The starting design was a 126-residue nanobody that sat across the strands and neighbouring loops of a pentapeptide repeat-containing protein from Oscillatoriales.

Target sequence: MEYIYLTSTELLERYKAGERNFAGIGLKRPSKAGILLKDVDLSGIDLSRANLIGIGLERINLNGAKLQGTWLYNSFLRDVNLSHANLSNANLRRCIWSGVDLSHALMNGTILFESTLRDANLAYTDFEQALLIRSTLRGAINIEHCRMWGAFVLHLFMPDGTVDEGPRFVNYPQCNEQLR

Starting nanobody: QVQLQESGGGLVQPGGSLRLSCAASGFTVRSSLMYWVRQAPEKGLEWVSTIDPDDDTTYYKDSVKGRFTVSRDNAKNTLYLQMNSLKPEDAAQYYCAKLERRLLGGTGPVRLTDYRGQGTQVTVSS

Here is the predicted structure of the unmutated complex.
């Protein structure tokens, strides 16, 4: 698949001009690791199926963003607002996220493999049919309100640091019903 | 159609080695999420090792790290588990497994299905 690549500056200029549909684009990243975007509002942006591999974001408002099928492999997010975002079928492999607000986010079929979601807000987050493999939710809050129907769990660190070893499919509607 | 067949188990003394094989048919091992699990008597399934389908990175349960090596031979469509320095606590029925992730209809939900072979027994004499 070929992507049309934008710089972060181009994306921001077009967003400020009122554009919201960036589905299927790629974001150019510097060769050095680091934060690409910081302290900006991108609420409601459509980045579905976008290539955001390796992106670094800090204090970004992505409330209500469309991120279905987005490639967020190896991404670094700190203090990002993803409340009400749609991350269904997104690829979050090897992501390192901290302090992310995922309240009311759709994460159906999302791939978490070797991923870190430390100190996340998981209120009403929907993980139905997600892959939760070798990942950590340490420090997450409000997990009792999230959904995990049909998710596959393997070696998942829970908010309190205990490990759900799996392998197993979740067969109950809410995360807190996992208690034995 | 998906079939997994484990082999290579047996009886070894502590400190011994075994190589487990998992012959696969009906799918391509190279592009699949594959893992090893084991089950000892009176215990639940315990994850042992995973190989990442994207870049061949391998992951291990802490108690086997440094002793076990997962690998695959793409030409033979086969997954392996090399087990060295075996301990009595490693005795178990070993299974290789595949997790299938399939989109149902273009915009439909994801369906997850787990496939597992019959297993092969590893016994470590005390």
């Amino acid at each position: 698949m070929e992507y049309i690549y934008l710089t972060s500056t181009e994306l921001l200029e077009r967003y400020k001009a009122g554009e919201r549909n960036f589905a299927g684009i790629g974001l150019k990243r510097p060769s050095k690791a680091g934060i690409l975007l910081k302290d900006v509002d991108l609420s409601g942006i459509d980045l579905s199926r976008a290539n955001l591999i390796g992106i670094g974001l800090e204090r970004i408002n992505l409330n209500g963003a469309k991120l279905q099928g987005t490639w967020l492999y190896n991404s670094f997010l700190r203090d990002v607002n993803l409340s009400h975002a749609n991350l269904s079928n997104a690829n979050l492999r090897r992501c390192i996220w901290s302090g992310v607000d995922l309240s009311h986010a759709l994460m159906n079929g999302t791939i978490l493999f070797e991923s870190t979601l430390r100190d996340a807000n998981l209120a009403y987050t929907d993980f139905e049919q997600a892959l939760l493999i070798r990942s950590t939710l340490r420090g997450a809050i409000n997990i009792e309100h999230c959904r995990m129907w049909g998710a596959f769990v393997l070696h998942l660190f829970m908010p309190d640091g205990t490990v759900d070893e799996g392998p197993r499919f979740v067969n109950y509607p809410q995360c807190n019903e996992q208690l034995r | 159609q998906v079939q997994l067949q484990e082999s290579g188990g047996g009886l070894v003394q502590p400190g011994g080695s075994l190589r487990l094989s998992c012959a696969a048919s009906g799918f391509t091992v190279r592009s699949s999420l594959m893992y090893w699990v084991r089950q000892a008597p009176e215990k639940g399934l315990e994850w042992v090792s995973t190989i990442d389908p994207d870049d061949d990175t391998t992951y291990y349960k802490d108690s086997v790290k440094g002793r076990f090596t997962v690998s695959r031979d793409n030409a033979k469509n086969t997954l392996y588990l090399q087990m060295n320095s075996l301990k009595p606590e490693d005795a178990a029925q070993y299974y290789c497994a595949k997790l299938e992730r399939r989109l149902l209809g273009g915009t439909g939900p994801v369906r997850l299905t787990d496939y597992r072979g019959q297993g092969t027994q590893v016994t470590v004499s005390s």

All structures and binding changes here were computed, coming from a model's assessment of each variant's interface rather than from measurement. Numbering is sequential along each chain, not an antibody scheme.

The binder's CDR2 set D52, D54 and D55 against target R93 and R94, while binder L33 and Y59 rested on target F113. CDR1's Y35 and CDR3's L99 and L112 covered a hydrophobic patch of target L131, F152, P167 and F169, with framework V37 and W47 alongside.

When introduced into this binder, Y35→V was predicted to impair binding severely. The tyrosine had lain against target F152 and P167, and the candidate had no reliable pose. Valine was probably too short to reach them.

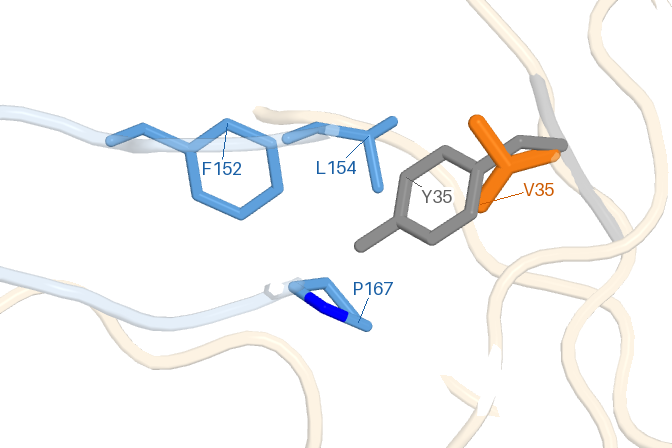
Y35→V laid onto the earlier pose near target F152, L154 and P167, with the old side chain gray, the new one orange and target residues blue. These views use one predicted model apiece and draw its polar contacts as dashes; the text follows the consensus of the predictions, so the two can differ.

In the next candidate, R101→I in CDR3 rendered the modelled binder far less sticky. Arginine had hydrogen-bonded to the backbone of target G109 and leaned on I111 and L131. Isoleucine's side chain cannot make that bond, and no convincing pose emerged.

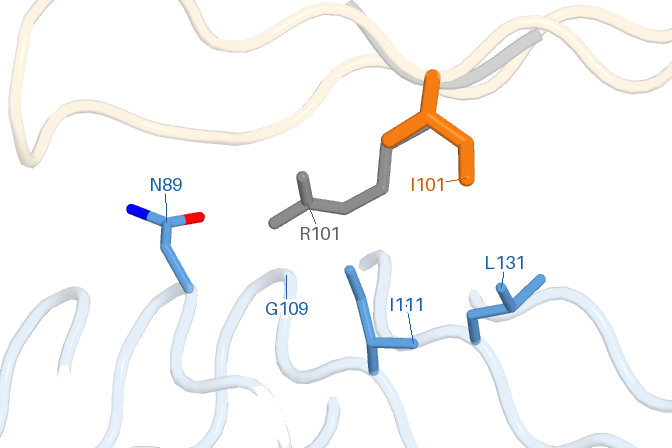
R101→I with target N89, G109, I111 and L131.

Swapped into the incumbent, still the starting design, R101→N sharply reduced predicted binding. The placement was again uncertain. Asparagine can donate hydrogen bonds, so polarity without arginine's reach or charge seemed insufficient.

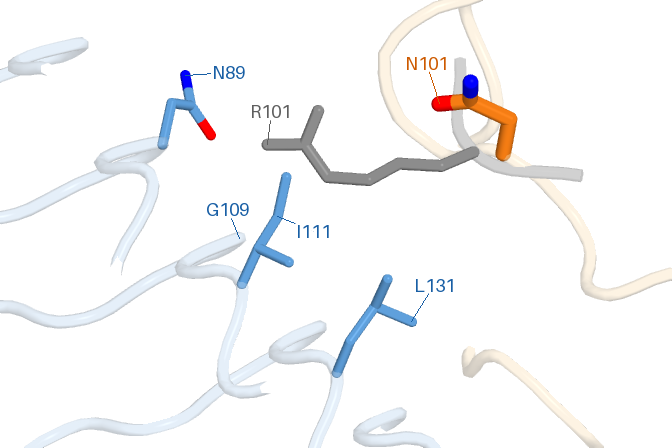
R101→N laid onto the earlier pose near target N89, G109, I111 and L131.

Introduced together, L33→V in CDR1 and T57→E in CDR2 greatly impaired computed binding. Leucine had touched target F113, and threonine had hydrogen-bonded to target R94. With no trustworthy pose and neither substitution tested alone, the blame could not be assigned.

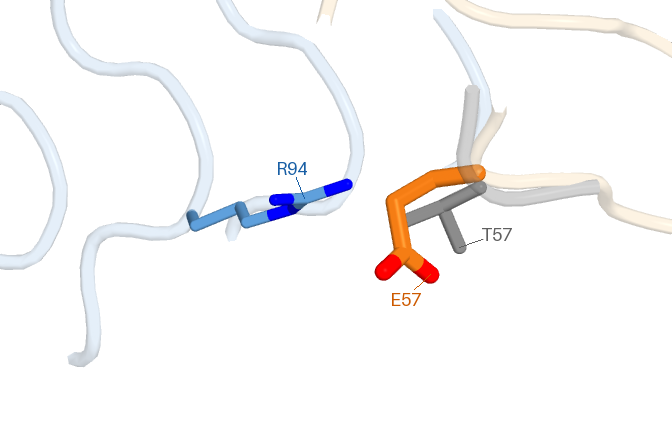
T57→E laid onto the earlier pose beside target R94.

In CDR2, D54→Y made the binder stickier in the prediction. Aspartate had formed a salt bridge with target R93, whereas tyrosine lay against W71, Y73 and R93. That aromatic contact apparently outweighed losing both the old bridge and binder D52's bridge to target R94. This candidate became the incumbent.

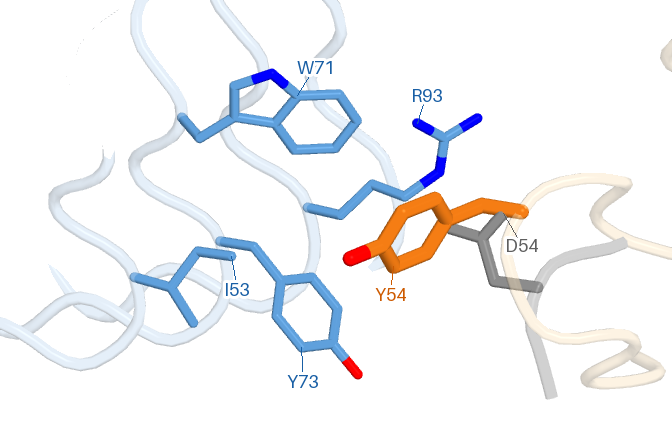
D54→Y with target I53, W71, Y73 and R93.

Swapped into the new incumbent, V110→Y in CDR3 weakened predicted binding. Valine had nestled against target G109, while tyrosine met N89 instead. A compact side chain may have fitted better against the glycine's exposed backbone.

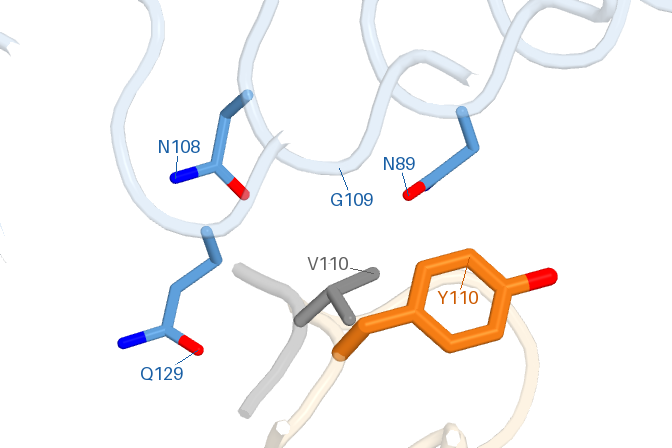
V110→Y with target N89, N108, G109 and Q129.

When placed in this binder, D52→Y was predicted to damage binding badly. The aspartate had paired with target R93 and touched F113, and the candidate could not be placed with confidence. Lost charge and added bulk were both plausible causes.

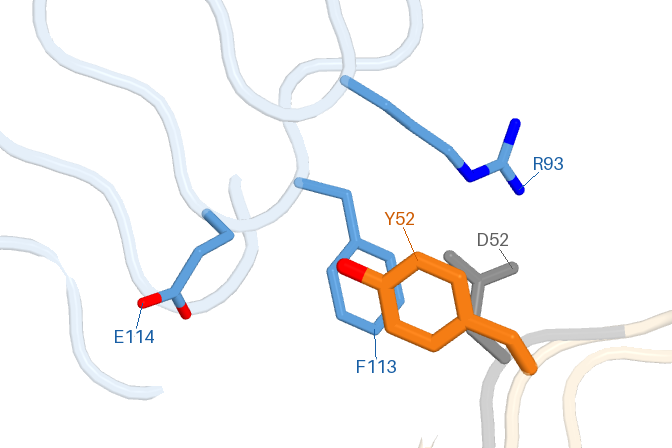
D52→Y laid onto the earlier pose near target R93, F113 and E114.

In combination, Y35→F and CDR3's P109→R left the modelled binder less sticky. Phenylalanine kept target F152 but exchanged P167 for L154. Arginine bridged to target E128, where proline had made no lasting contact. Binder V37 also lost target P167, and binder D52 lost its packing against R93. The missing hydroxyl may have mattered, but this pair could not establish that.

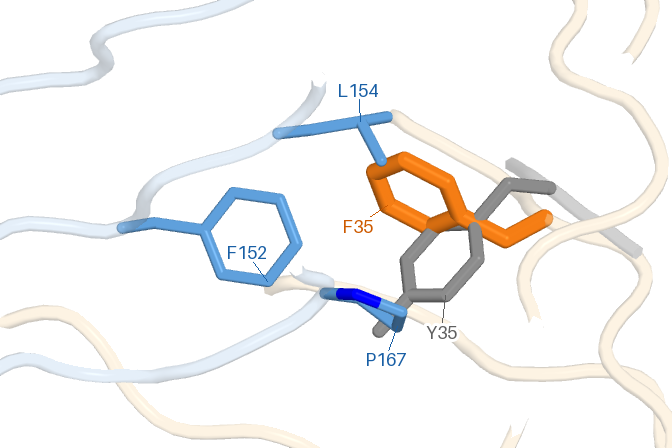
Y35→F with target F152, L154 and P167.

Put into the incumbent, D52→E caused a large drop in computed binding. Glutamate kept the bridge to target R93 and the contact with F113, but binder Y54 came away from target Y73 and R93, while binder D55 gained a bridge to R93. One extra methylene seemed enough to disturb the neighbouring packing.

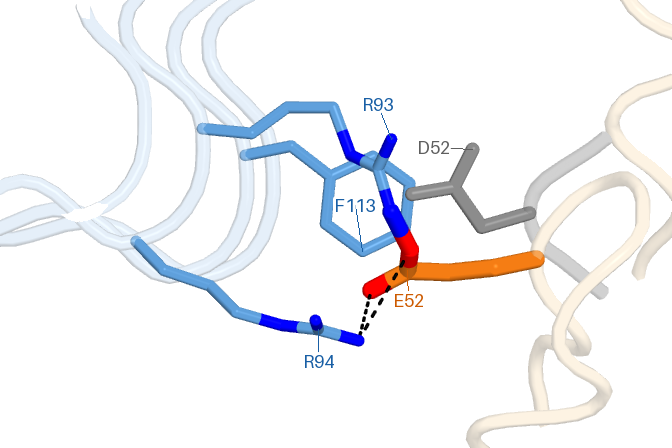
D52→E with target R93, R94 and F113.

When introduced together in CDR3, V110→D and R111→H strongly impaired predicted binding. Position 110 left target G109 and only grazed Q129, as position 111 did before and after. Binder R101 traded target I111 for a hydrogen bond to Q129's backbone, and binder Y35 and Y54 lost target P167 and Y73, respectively. The disturbance was widespread and could not be pinned on either substitution.

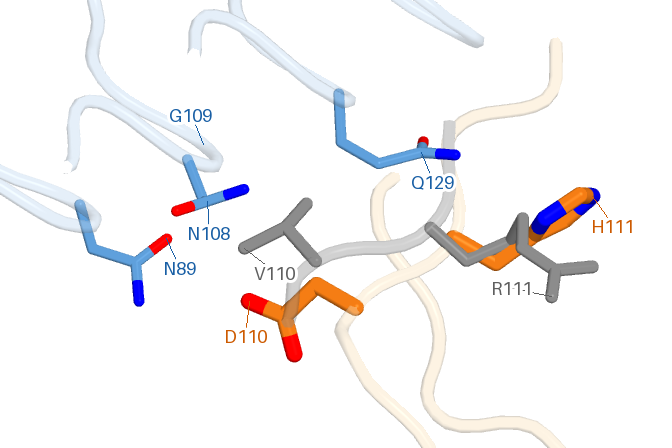
V110→D and R111→H with target N89, N108, G109 and Q129.

In the following candidate, Y59→L in CDR2 rendered the modelled binder stickier. Leucine touched target F113, E114 and R134, just as tyrosine had, so the contacts did not explain the gain. The smaller hydrophobic side chain may simply have fitted more comfortably. It joined Y54 in the incumbent.

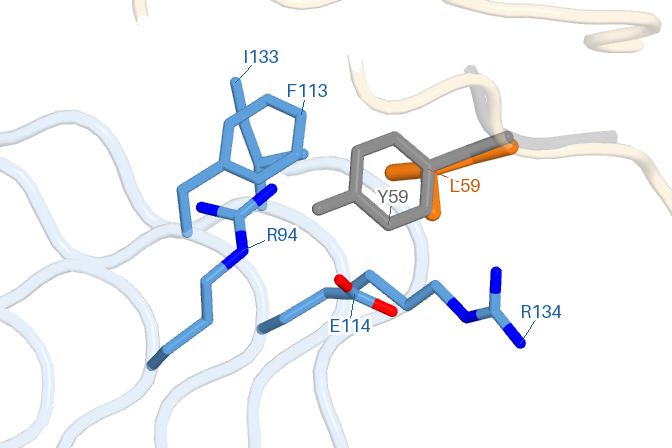
Y59→L with target R94, F113, E114, I133 and R134.

Swapped into this updated incumbent, V110→Y cut predicted binding steeply. This time position 110 moved from target G109 to F169. Binder R101 lost target N89 and I111, and binder L112 lost its backbone hydrogen bond to target Q129. New contacts, including binder L104 against target E128, suggested that CDR3 had settled differently without making up the loss.

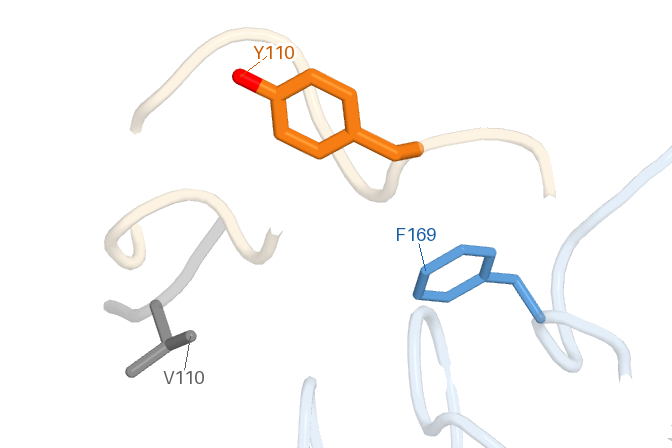
V110→Y near target F169, with the old binder laid onto the new pose.

When introduced into the same incumbent, R101→Q was predicted to impair binding. Glutamine kept the hydrogen bond to target G109's backbone and touched L131, but lacked arginine's bond to N89 and contact with I111. It appeared to do only part of arginine's job.

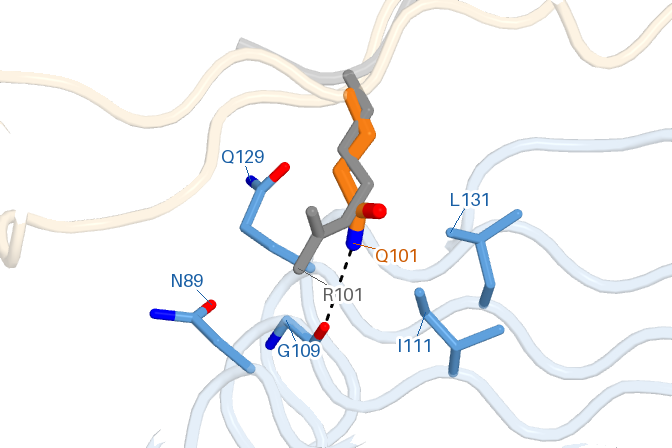
R101→Q with target N89, G109, I111, Q129 and L131.

As a pair in CDR3, G105→R and V110→Y made the binder less sticky in the model. Position 105 had no stable target contact either way, tyrosine met target N89 in place of G109, and binder L33 picked up target I133. The drop was milder than with V110→Y alone, so R105 may have softened it indirectly.

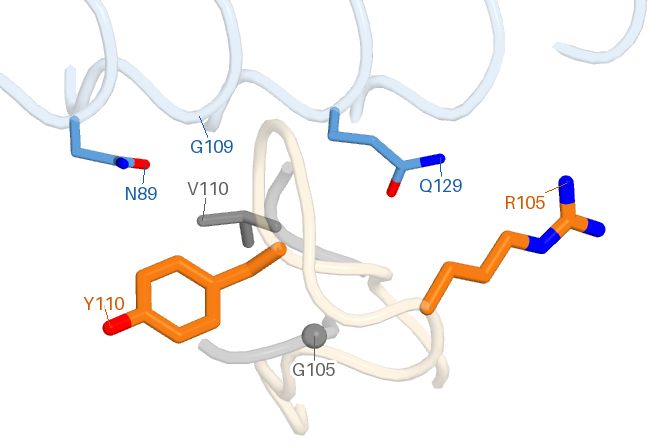
V110→Y and G105→R with target N89, G109 and Q129.

Swapped into the incumbent, D55→E and P109→R boosted predicted binding, and both were carried forward. Glutamate kept aspartate's hydrogen bond to target Y73 but lost the bridge to R94. Arginine, unlike proline, reached target N108 and paired with E128. Binder T57 gained target F113, while binder D52 lost its packing against R93. The new charge pair was a plausible contributor, but it had also formed in the weaker Y35→F candidate, so neither substitution could take sole credit.

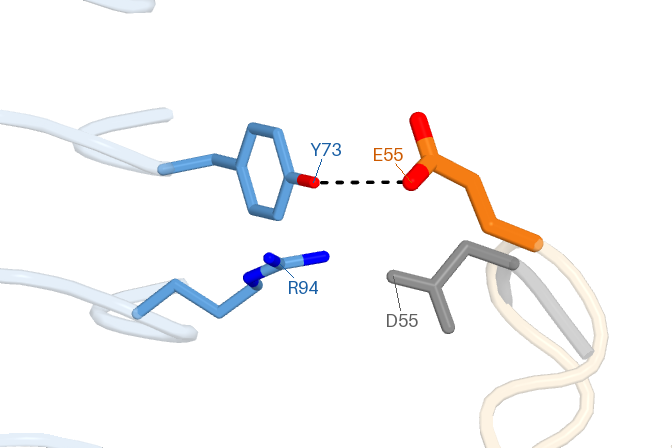
D55→E with target Y73 and R94.

When added to this binder, R111→S had essentially no effect on predicted binding, and the incumbent stayed. Both side chains merely brushed target Q129, consistent with a peripheral position. Binder E55 gained a bridge to target R94 without evident benefit.

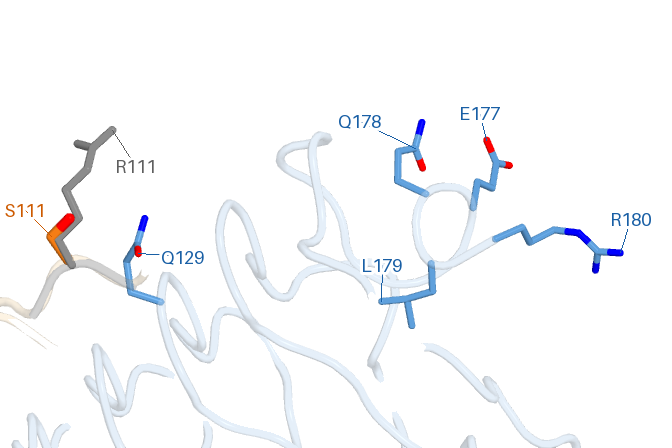
R111→S with target Q129, E177, Q178, L179 and R180.

The best design therefore carried D54→Y, D55→E, Y59→L and P109→R. It was predicted to bind far better than the start, with moderate confidence in its interface.

Final nanobody: QVQLQESGGGLVQPGGSLRLSCAASGFTVRSSLMYWVRQAPEKGLEWVSTIDPYEDTTLYKDSVKGRFTVSRDNAKNTLYLQMNSLKPEDAAQYYCAKLERRLLGGTGRVRLTDYRGQGTQVTVSS

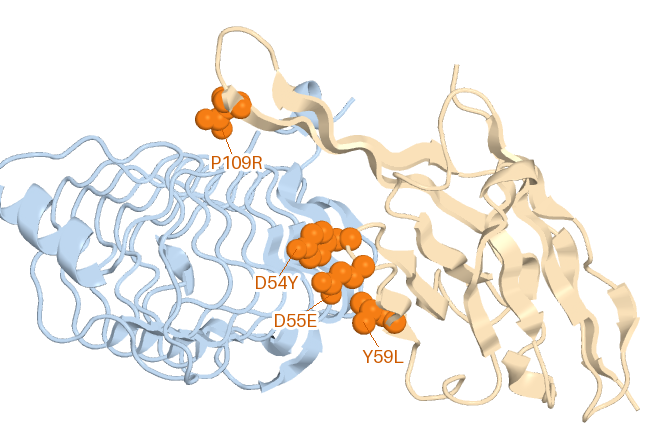
The final complex, with the target pale blue, the binder pale orange and the side chains that differ from the start as orange spheres.

For this target, the predictions favored hydrophobic coverage supported by precisely sized polar side chains. On the binder, that meant tyrosine at 35 against target F152 and P167, tyrosine at 54 against W71, Y73 and R93, and leucine at 59 beside F113. Binder L99 and L112 covered target L131 and F169, though neither was varied. The preferred polar anchors were a short aspartate at 52 for target R93 and a long arginine at 101 for N89 and the G109 backbone. Binder E55 and R109, facing target Y73 and E128, were favored as a pair.

The predictions argued against shrinking binder position 35, enlarging 52, shortening 101 or replacing the compact valine at 110 with tyrosine. They also gave little reason to chase salt bridges for their own sake, since several candidates gained one and did no better.